# Substitutions in a nanobody directed at a YdhG-like protein

The target was a YdhG-like domain-containing protein from *Dysgonomonas*.

Target sequence: MELRPIDSYFLQHNDHINVCLQFLRQHILNLDENISESWKYEMPFFVYKKQMCCYLWVHKKLNQPYIGIVEGALVNNPALIQEGRARMKILLINPYEDLPMETINDILQQMLAIYKK

Starting nanobody (binder), numbered sequentially: QVQLQESGGGLVQAGGSLRLSCTYSGQSISNSFMGWFRQAPGKERETVATISASGSDIQYADAVKGRFTISRDNAKDTVYLEMNSLKPEDTAVYYCASASEHNKKTYRINWGQGTQVTVSS

In silico complex, binder last:
Amino acid sequence: MELRPIDSYFLQHNDHINVCLQFLRQHILNLDENISESWKYEMPFFVYKKQMCCYLWVHKKLNQPYIGIVEGALVNNPALIQEGRARMKILLINPYEDLPMETINDILQQMLAIYKK
Amino acid sequence: QVQLQESGGGLVQAGGSLRLSCTYSGQSISNSFMGWFRQAPGKERETVATISASGSDIQYADAVKGRFTISRDNAKDTVYLEMNSLKPEDTAVYYCASASEHNKKTYRINWGQGTQVTVSS
């Protein structure tokens, strides 16, 4: 029985972070039929027609899941932070509080529009 | 307010079967992401199986593929875990969890209190 690295990643995290990451994984995959997932750079990336658009990870210091936006400079939302990243931005999500779906969806729709041109 | 309650745990011999139920109250499960998780003594909680709101996206941990089946019955607001060919290493407290709409703009993660499954050799 084979377990792809991306499947292993989503099966290993603690309880609240794990449910949050798995929910977000499903949510992103359902944004558009052309989105698929890929294991790149030892991280779970989401790809629109072969172009990497976002990824899911855990902020080590904050112990919070986040959505990383590859073309972060092209997405406008005050909840996105860059920290020391050159181009990418992240949305931190607290899995112990309400998940901010309006903010999440605004960011993801702006992101998807970049690739649908 | 959303509440999850697990049932169906118990003691079973190796090779046996159990069916766990997770009943959801406070709102319909029809739009909820649902999952079963387990925690053995001294270990971190791990994913067993998840099912999307539509029921079309199902995932299983490698250790349970082919032996466990997750399903949902939206009319009863219940998610099931059918466990077959049980092994002693399946011994754990089993929890159900959801990611569900809390209000029009937010979702919330909810957990049940857990049900013990013990598999004797």
């Amino acid at each position: 029985m084979e377990l792809r690295p991306i499947d292993s990643y989503f099966l290993q995290h603690n309880d609240h972070i794990n449910v949050c990451l798995q929910f977000l994984r499903q949510h992103i995959l359902n944004l558009d039929e052309n989105i698929s997932e890929s294991w790149k750079y030892e991280m779970p990336f989401f790809v629109y027609k072969k172009q990497m658009c976002c990824y899911l990870w855990v902020h080590k210091k904050l112990n919070q899941p986040y959505i990383g936006i590859v073309e972060g400079a092209l997405v406008n939302n005050p909840a996105l932070i860059q920290e020391g990243r050159a181009r990418m931005k992240i949305l931190l999500i607290n899995p112990y509080e309400d998940l901010p779906m309006e903010t999440i969806n605004d960011i993801l729709q702006q992101m998807l529009a970049i690739y649908k041109k | 307010q959303v509440q999850l309650q697990e049932s169906g745990g118990g003691l079973v011999q190796a090779g046996g079967s159990l069916r766990l139920s997770c009943t959801y109250s406070g709102q319909s499960i029809s739009n909820s992401f649902m999952g079963w998780f387990r925690q053995a003594p001294g270990k971190e909680r791990e994913t067993v199986a998840t099912i999307s709101a539509s029921g079309s996206d199902i995932q299983y941990a490698d250790a349970v593929k082919g032996r466990f089946t997750i399903s949902r019955d939206n009319a009863k607001d219940t998610v099931y875990l059918e466990m077959n060919s049980l092994k002693p290493e399946d011994t754990a407290v089993y929890y159900c969890a959801s990611a569900s709409e809390h209000n029009k703009k937010t979702y919330r993660i909810n957990w049940g209190q857990g049900t013990q499954v013990t598999v004797s050799s």

All structures and binding effects were computed and would need experimental confirmation.

## Trial 1: Thr50His

Introducing Thr50His into the starting binder, the first parent, greatly decreased its predicted affinity. Thr50, in CDR2, had only grazed target Gln22. The variant could not be placed reliably on the target, so no contacts were available to explain the loss.

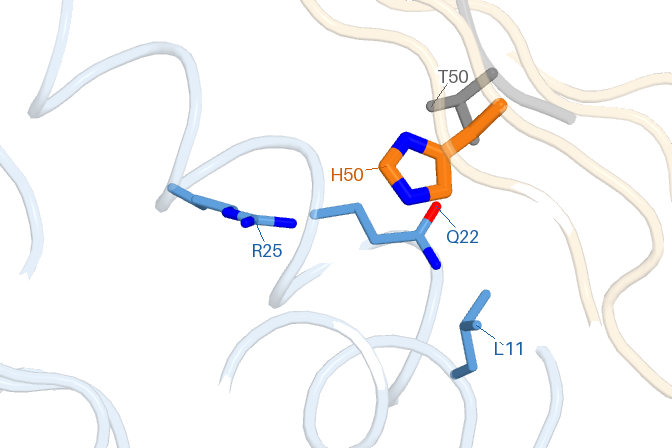
Thr50His near target Leu11, Gln22 and Arg25, with the old side chain gray, the new one orange and target residues blue. Only one of the repeated predictions is pictured each time, with dashes for its possible hydrogen bonds; the text counts only contacts that most of the models share.

## Trial 2: Ala99Val

Once Ala99Val was made, the modelled interaction was strengthened. Both residues at this CDR3 position rested against target Phe23, and the larger, branched valine probably covered the aromatic ring more fully. This variant became the parent.

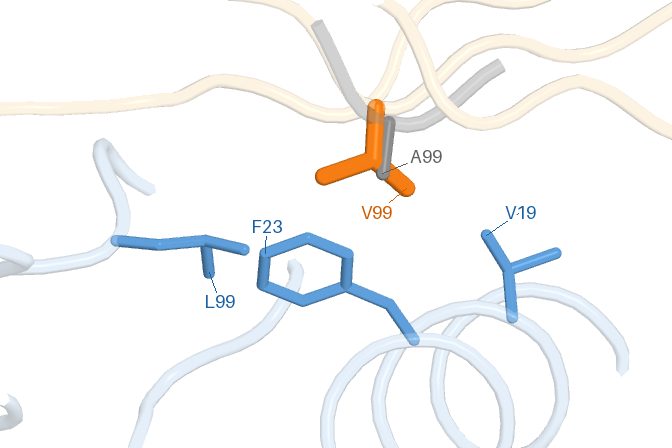
Ala99Val with target Val19, Phe23 and Leu99.

## Trial 3: Asp57Ser

The predicted interaction between the target and the Asp57Ser variant was essentially unaffected. In CDR2, Asp57 had packed against target Gln26, whereas the serine hydrogen-bonded to it. The exchange appeared roughly even, and the parent was retained.

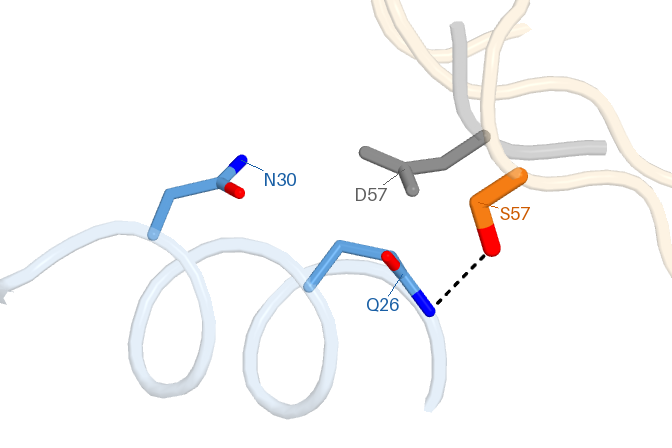
Asp57Ser with target Gln26 and Asn30.

## Trial 4: Val99Leu

Introducing Val99Leu decreased the binder's computed affinity. The leucine kept the contact with target Phe23 and reached target Leu99. However, binder Tyr107 lost its packing against target Leu99, Ile109 left target Cys20, and His102 lost its hydrogen bond to target Asp98. The longer side chain may have crowded its CDR3 neighbours, and valine was kept.

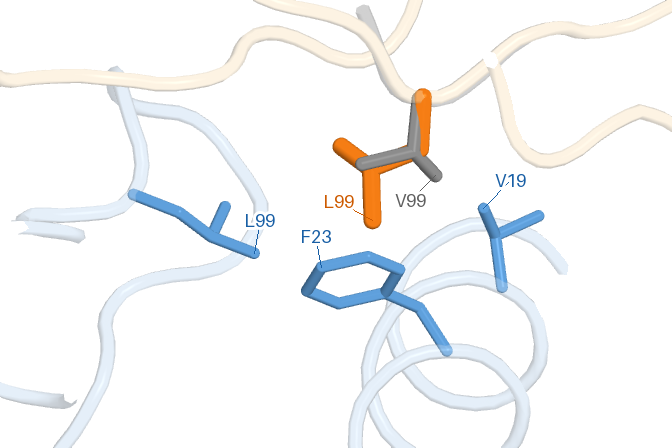
Binder Val99Leu with target Val19, Phe23 and Leu99.

## Trial 5: Asp57Thr

With Asp57Thr in place, predicted binding stayed about as in the parent. Threonine, which offers both a methyl and a hydroxyl group, preserved the packing against target Gln26 and added a hydrogen bond to it. That bond may have offered little over one to water, and the substitution was not adopted.

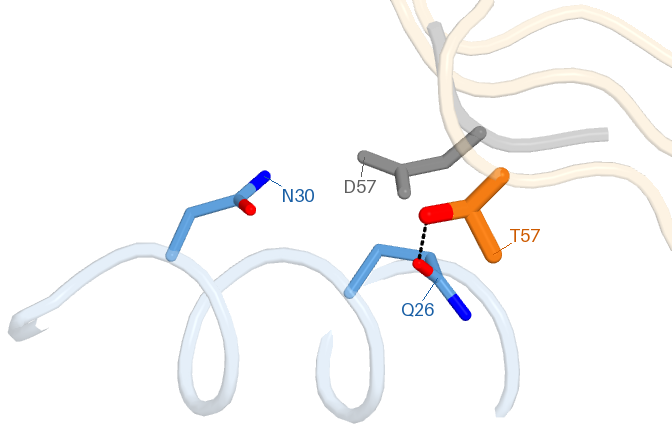
Asp57Thr with target Gln26 and Asn30.

## Trial 6: Ser52Asn

The modelled interaction between the target and the Ser52Asn variant suffered. Ser52, in CDR2, had no persistent target contact in the parent, and asparagine merely brushed target Asn30. These contacts did not explain the decline. Serine was retained.

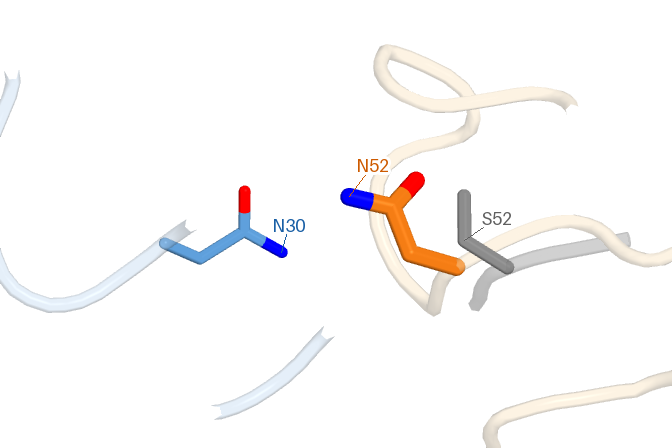
Ser52Asn with target Asn30.

## Trial 7: Phe33Trp/Asp57Pro

Introducing Phe33Trp/Asp57Pro left the predicted affinity about unchanged. Phe33, in CDR1, had lain against target Gln22, Phe23 and Gln26, and the larger tryptophan also reached target Val19. Pro57 contacted target Gln26, as aspartate had. The substitutions could have been individually neutral or offsetting, and neither was kept.

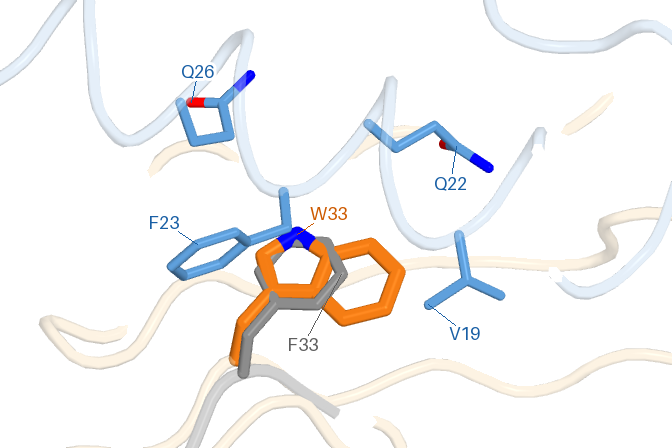
Phe33Trp with target Val19, Gln22, Phe23 and Gln26.

## Trial 8: Thr50His/Arg108Phe

Once Thr50His/Arg108Phe was made, the computed interaction was undermined. His50 met target Gln22 more fully than threonine had. In CDR3, the salt bridge from Arg108 to target Asp98 gave way to a marginal contact by the uncharged phenylalanine. Packing was also lost between binder Tyr107 and target Leu99, and between binder Ile109 and target Pro95. Removing the charge pair plausibly unsettled the loop, although Arg108Phe was not tested alone. The pair was discarded.

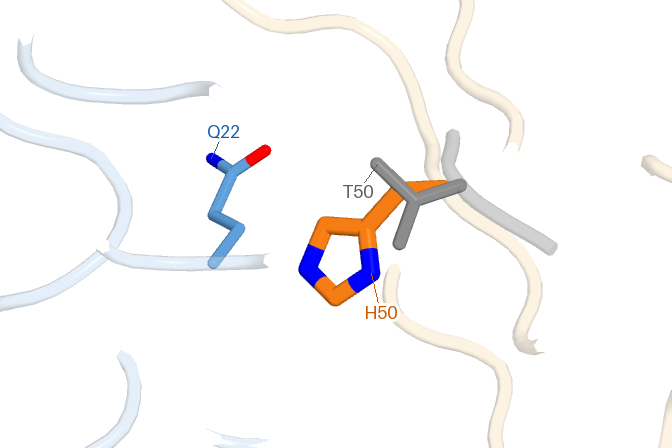
Thr50His with target Gln22.

## Trial 9: Asp57Met/Asn103Ser

Predicted binding of the Asp57Met/Asn103Ser variant was comparable to the parent's. Met57 lay against target Arg25 and Leu29 instead of Gln26, while Ser103, in CDR3, lost the asparagine's faint contact with target Asp98. Binder Gln59 gained packing against target Leu11 and a hydrogen bond to the backbone of target Asp7. The new contacts brought no net benefit, and the parent stood.

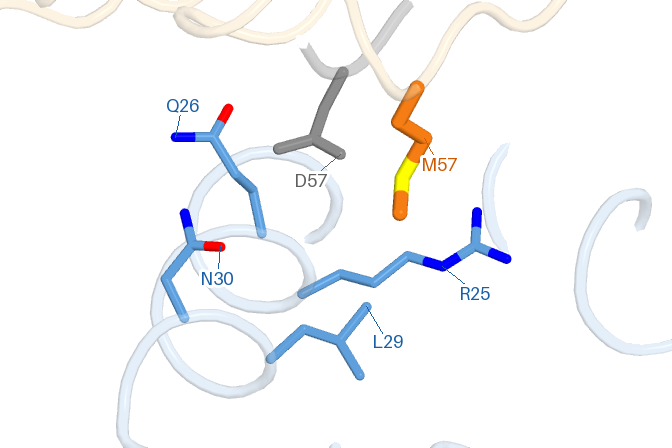
Asp57Met with target Arg25, Gln26, Leu29 and Asn30.

## Trial 10: Phe33Leu/Val99Glu

Introducing Phe33Leu/Val99Glu sharply decreased the expected affinity, and no reliable bound structure was obtained. Both parent residues had packed against target Phe23. Placing a carboxylate in this nonpolar patch would probably be costly, as might removing the binder's aromatic ring, but the effects could not be separated. Neither substitution was kept.

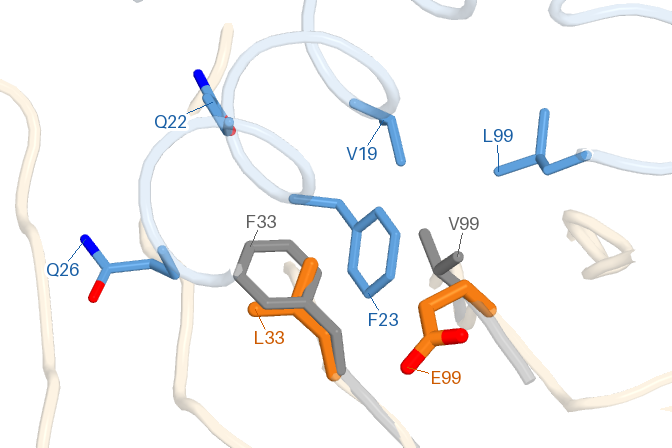
Phe33Leu/Val99Glu laid onto the parent's pose, with target Val19, Gln22, Phe23, Gln26 and Leu99.

## Trial 11: Tyr107Leu

Once Tyr107Leu was made, the modelled interaction was weakened. Like tyrosine, leucine at this CDR3 position contacted target Phe23, Leu99 and Met101 and formed a backbone hydrogen bond with target Leu99. Binder Lys105 lost its backbone hydrogen bond with target Glu102, although Asn103 gained a hydrogen bond to target Asp98 and Ile109 reached target His16. The broad aromatic ring probably filled the site better, and tyrosine was retained.

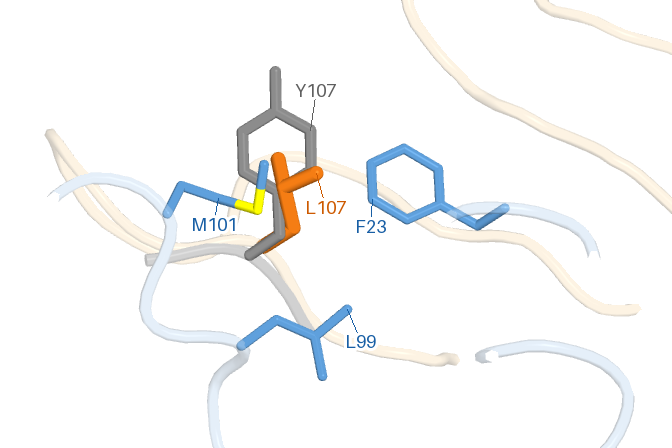
Tyr107Leu with target Phe23, Leu99 and Met101.

## Trial 12: Asp57Ser/Asn103Thr

The predicted interaction between the target and the Asp57Ser/Asn103Thr variant benefited. Ser57 again replaced packing against target Gln26 with a hydrogen bond, while Thr103, like asparagine, only skimmed target Asp98. Because Asp57Ser alone had been neutral in the same parent, the gain appeared to require Asn103Thr, by itself or together with the serine. The contacts did not reveal why. Both substitutions were carried forward.

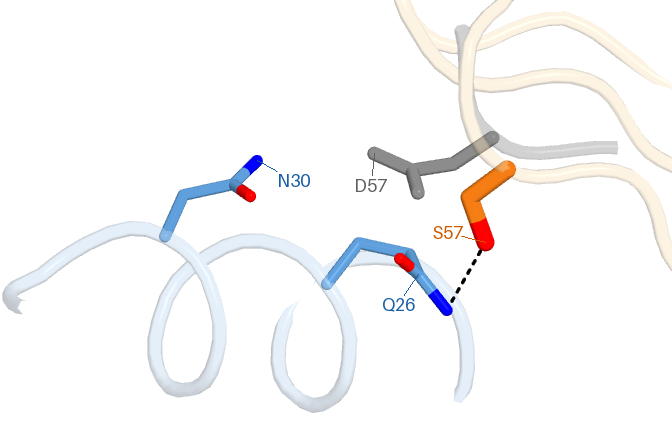
Asp57Ser with target Gln26 and Asn30.

## Trial 13: Thr106Lys

Introducing Thr106Lys greatly decreased the computed affinity. Thr106, in CDR3, had both packed against and hydrogen-bonded to target Asp98. Lysine kept only the packing, despite its complementary charge, and neighbouring Lys105 lost its salt bridge with target Glu102. A short hydroxyl side chain seemed better placed to engage the aspartate than a long, flexible amine, and threonine was kept.

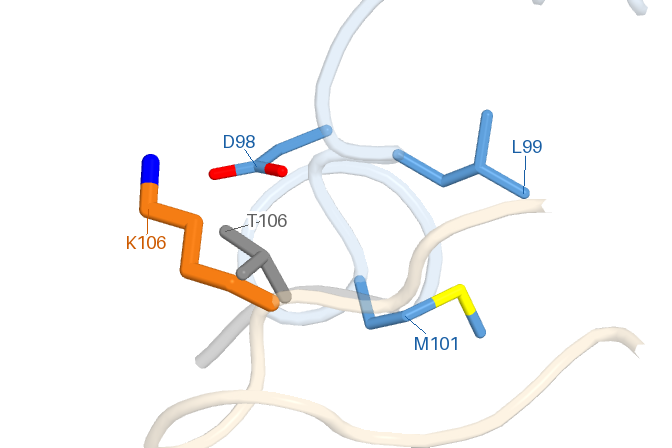
Thr106Lys with target Asp98, Leu99 and Met101.

## Trial 14: Ser57Asn/Val99Leu

With Ser57Asn/Val99Leu in place, the modelled interaction was undermined. Asn57 touched target Gln26 without the serine's hydrogen bond, and the leucine extended beyond target Phe23 to target Val19 and Leu99. Hydrogen bonding to target Gln22 shifted from binder Thr47 to Thr50. As in trial 4, binder Tyr107 and Ile109 lost their packing against target Leu99 and Cys20, respectively, although Ile109 now reached target His16. The recurrence suggested crowding by leucine, without excluding a cost from Asn57. The parent was retained.

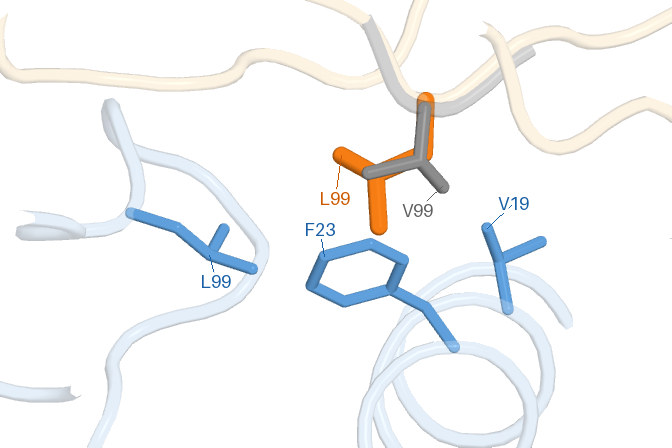
Binder Val99Leu with target Val19, Phe23 and Leu99.

## Trial 15: Phe33Val/Ile109Val

Predicted binding of the Phe33Val/Ile109Val variant suffered severely. Val33 kept target Phe23 but lost Gln22 and Gln26, while Val109, in CDR3, kept target Val19 but lost Cys20 and Pro95. In the framework, Trp111 left target Val19 and Thr47 lost its hydrogen bond to target Gln22. New contacts from binder Thr50, Ser52 and Gln59 did not compensate. Shrinking both side chains probably left the interface underpacked, and the pair was discarded.

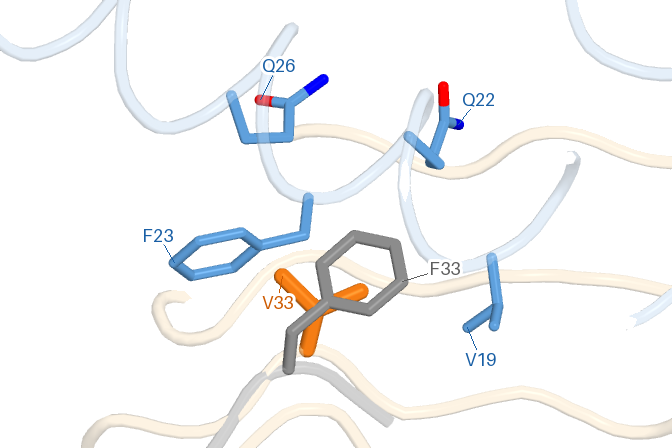
Phe33Val with target Val19, Gln22, Phe23 and Gln26.

## Trial 16: Thr50His

Introducing Thr50His into the current parent increased its predicted affinity. Histidine packed against target Gln22, which the smaller threonine had scarcely reached, and was kept. The same substitution had been strongly unfavourable in trial 1, before Ala99Val, Asp57Ser and Asn103Thr were present. Some or all of these may have stabilised a pose that accommodated the ring, although the contacts did not establish this.

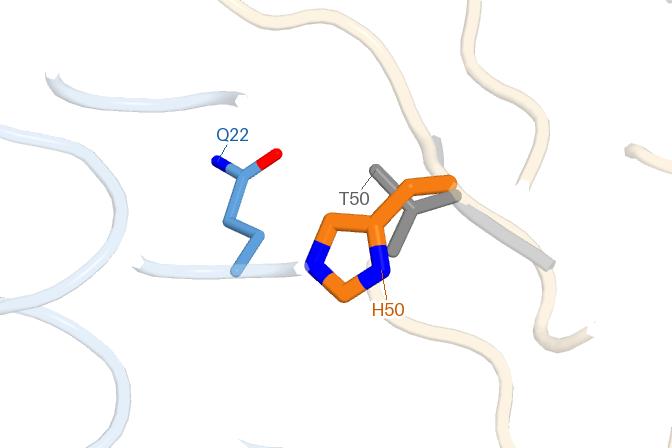
Thr50His with target Gln22.

## Final design and preferences of the target

The best design carried Thr50His/Asp57Ser/Ala99Val/Asn103Thr and was predicted, with a confidently modelled interface, to bind far better than the starting nanobody.

Final sequence: QVQLQESGGGLVQAGGSLRLSCTYSGQSISNSFMGWFRQAPGKERETVAHISASGSSIQYADAVKGRFTISRDNAKDTVYLEMNSLKPEDTAVYYCASVSEHTKKTYRINWGQGTQVTVSS

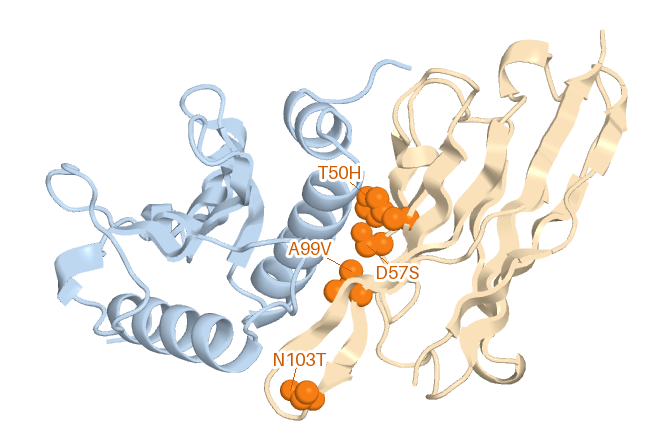
The final complex, with the target pale blue, the binder pale orange and side chains that differ from the start as orange spheres.

The predictions favoured closely fitted hydrophobic side chains over target Val19, Cys20, Phe23, Pro95, Leu99 and Met101. In the binder, this meant aromatic residues at 33 and 107, isoleucine at 109, and valine at 99, where both alanine and leucine fared worse. Framework Phe37 and Trp111 extended the packing, while Arg45 paired with target Asp15 and Thr47 hydrogen-bonded to target Asn18 and Gln22. These framework positions were not varied.

Along target residues 98 to 102, the models favoured preserving the polar contacts of CDR3. Binder His102, Thr106 and Arg108 engaged target Asp98, Lys105 paired with target Glu102, and Lys105 and Tyr107 supplied backbone hydrogen bonds. Binder position 57 tolerated varied side chains, with serine there and threonine at 103 favourable as a pair. Histidine at 50 helped only in the already improved background.

The changes predicted to weaken binding, beyond those already noted at 50 and 99, included lysine at 106, asparagine at 52, leucine at 107 and shrinking 33 and 109 together. A negative charge at 99 and loss of the positive charge at 108 also appeared best avoided, although each was tested only alongside another substitution.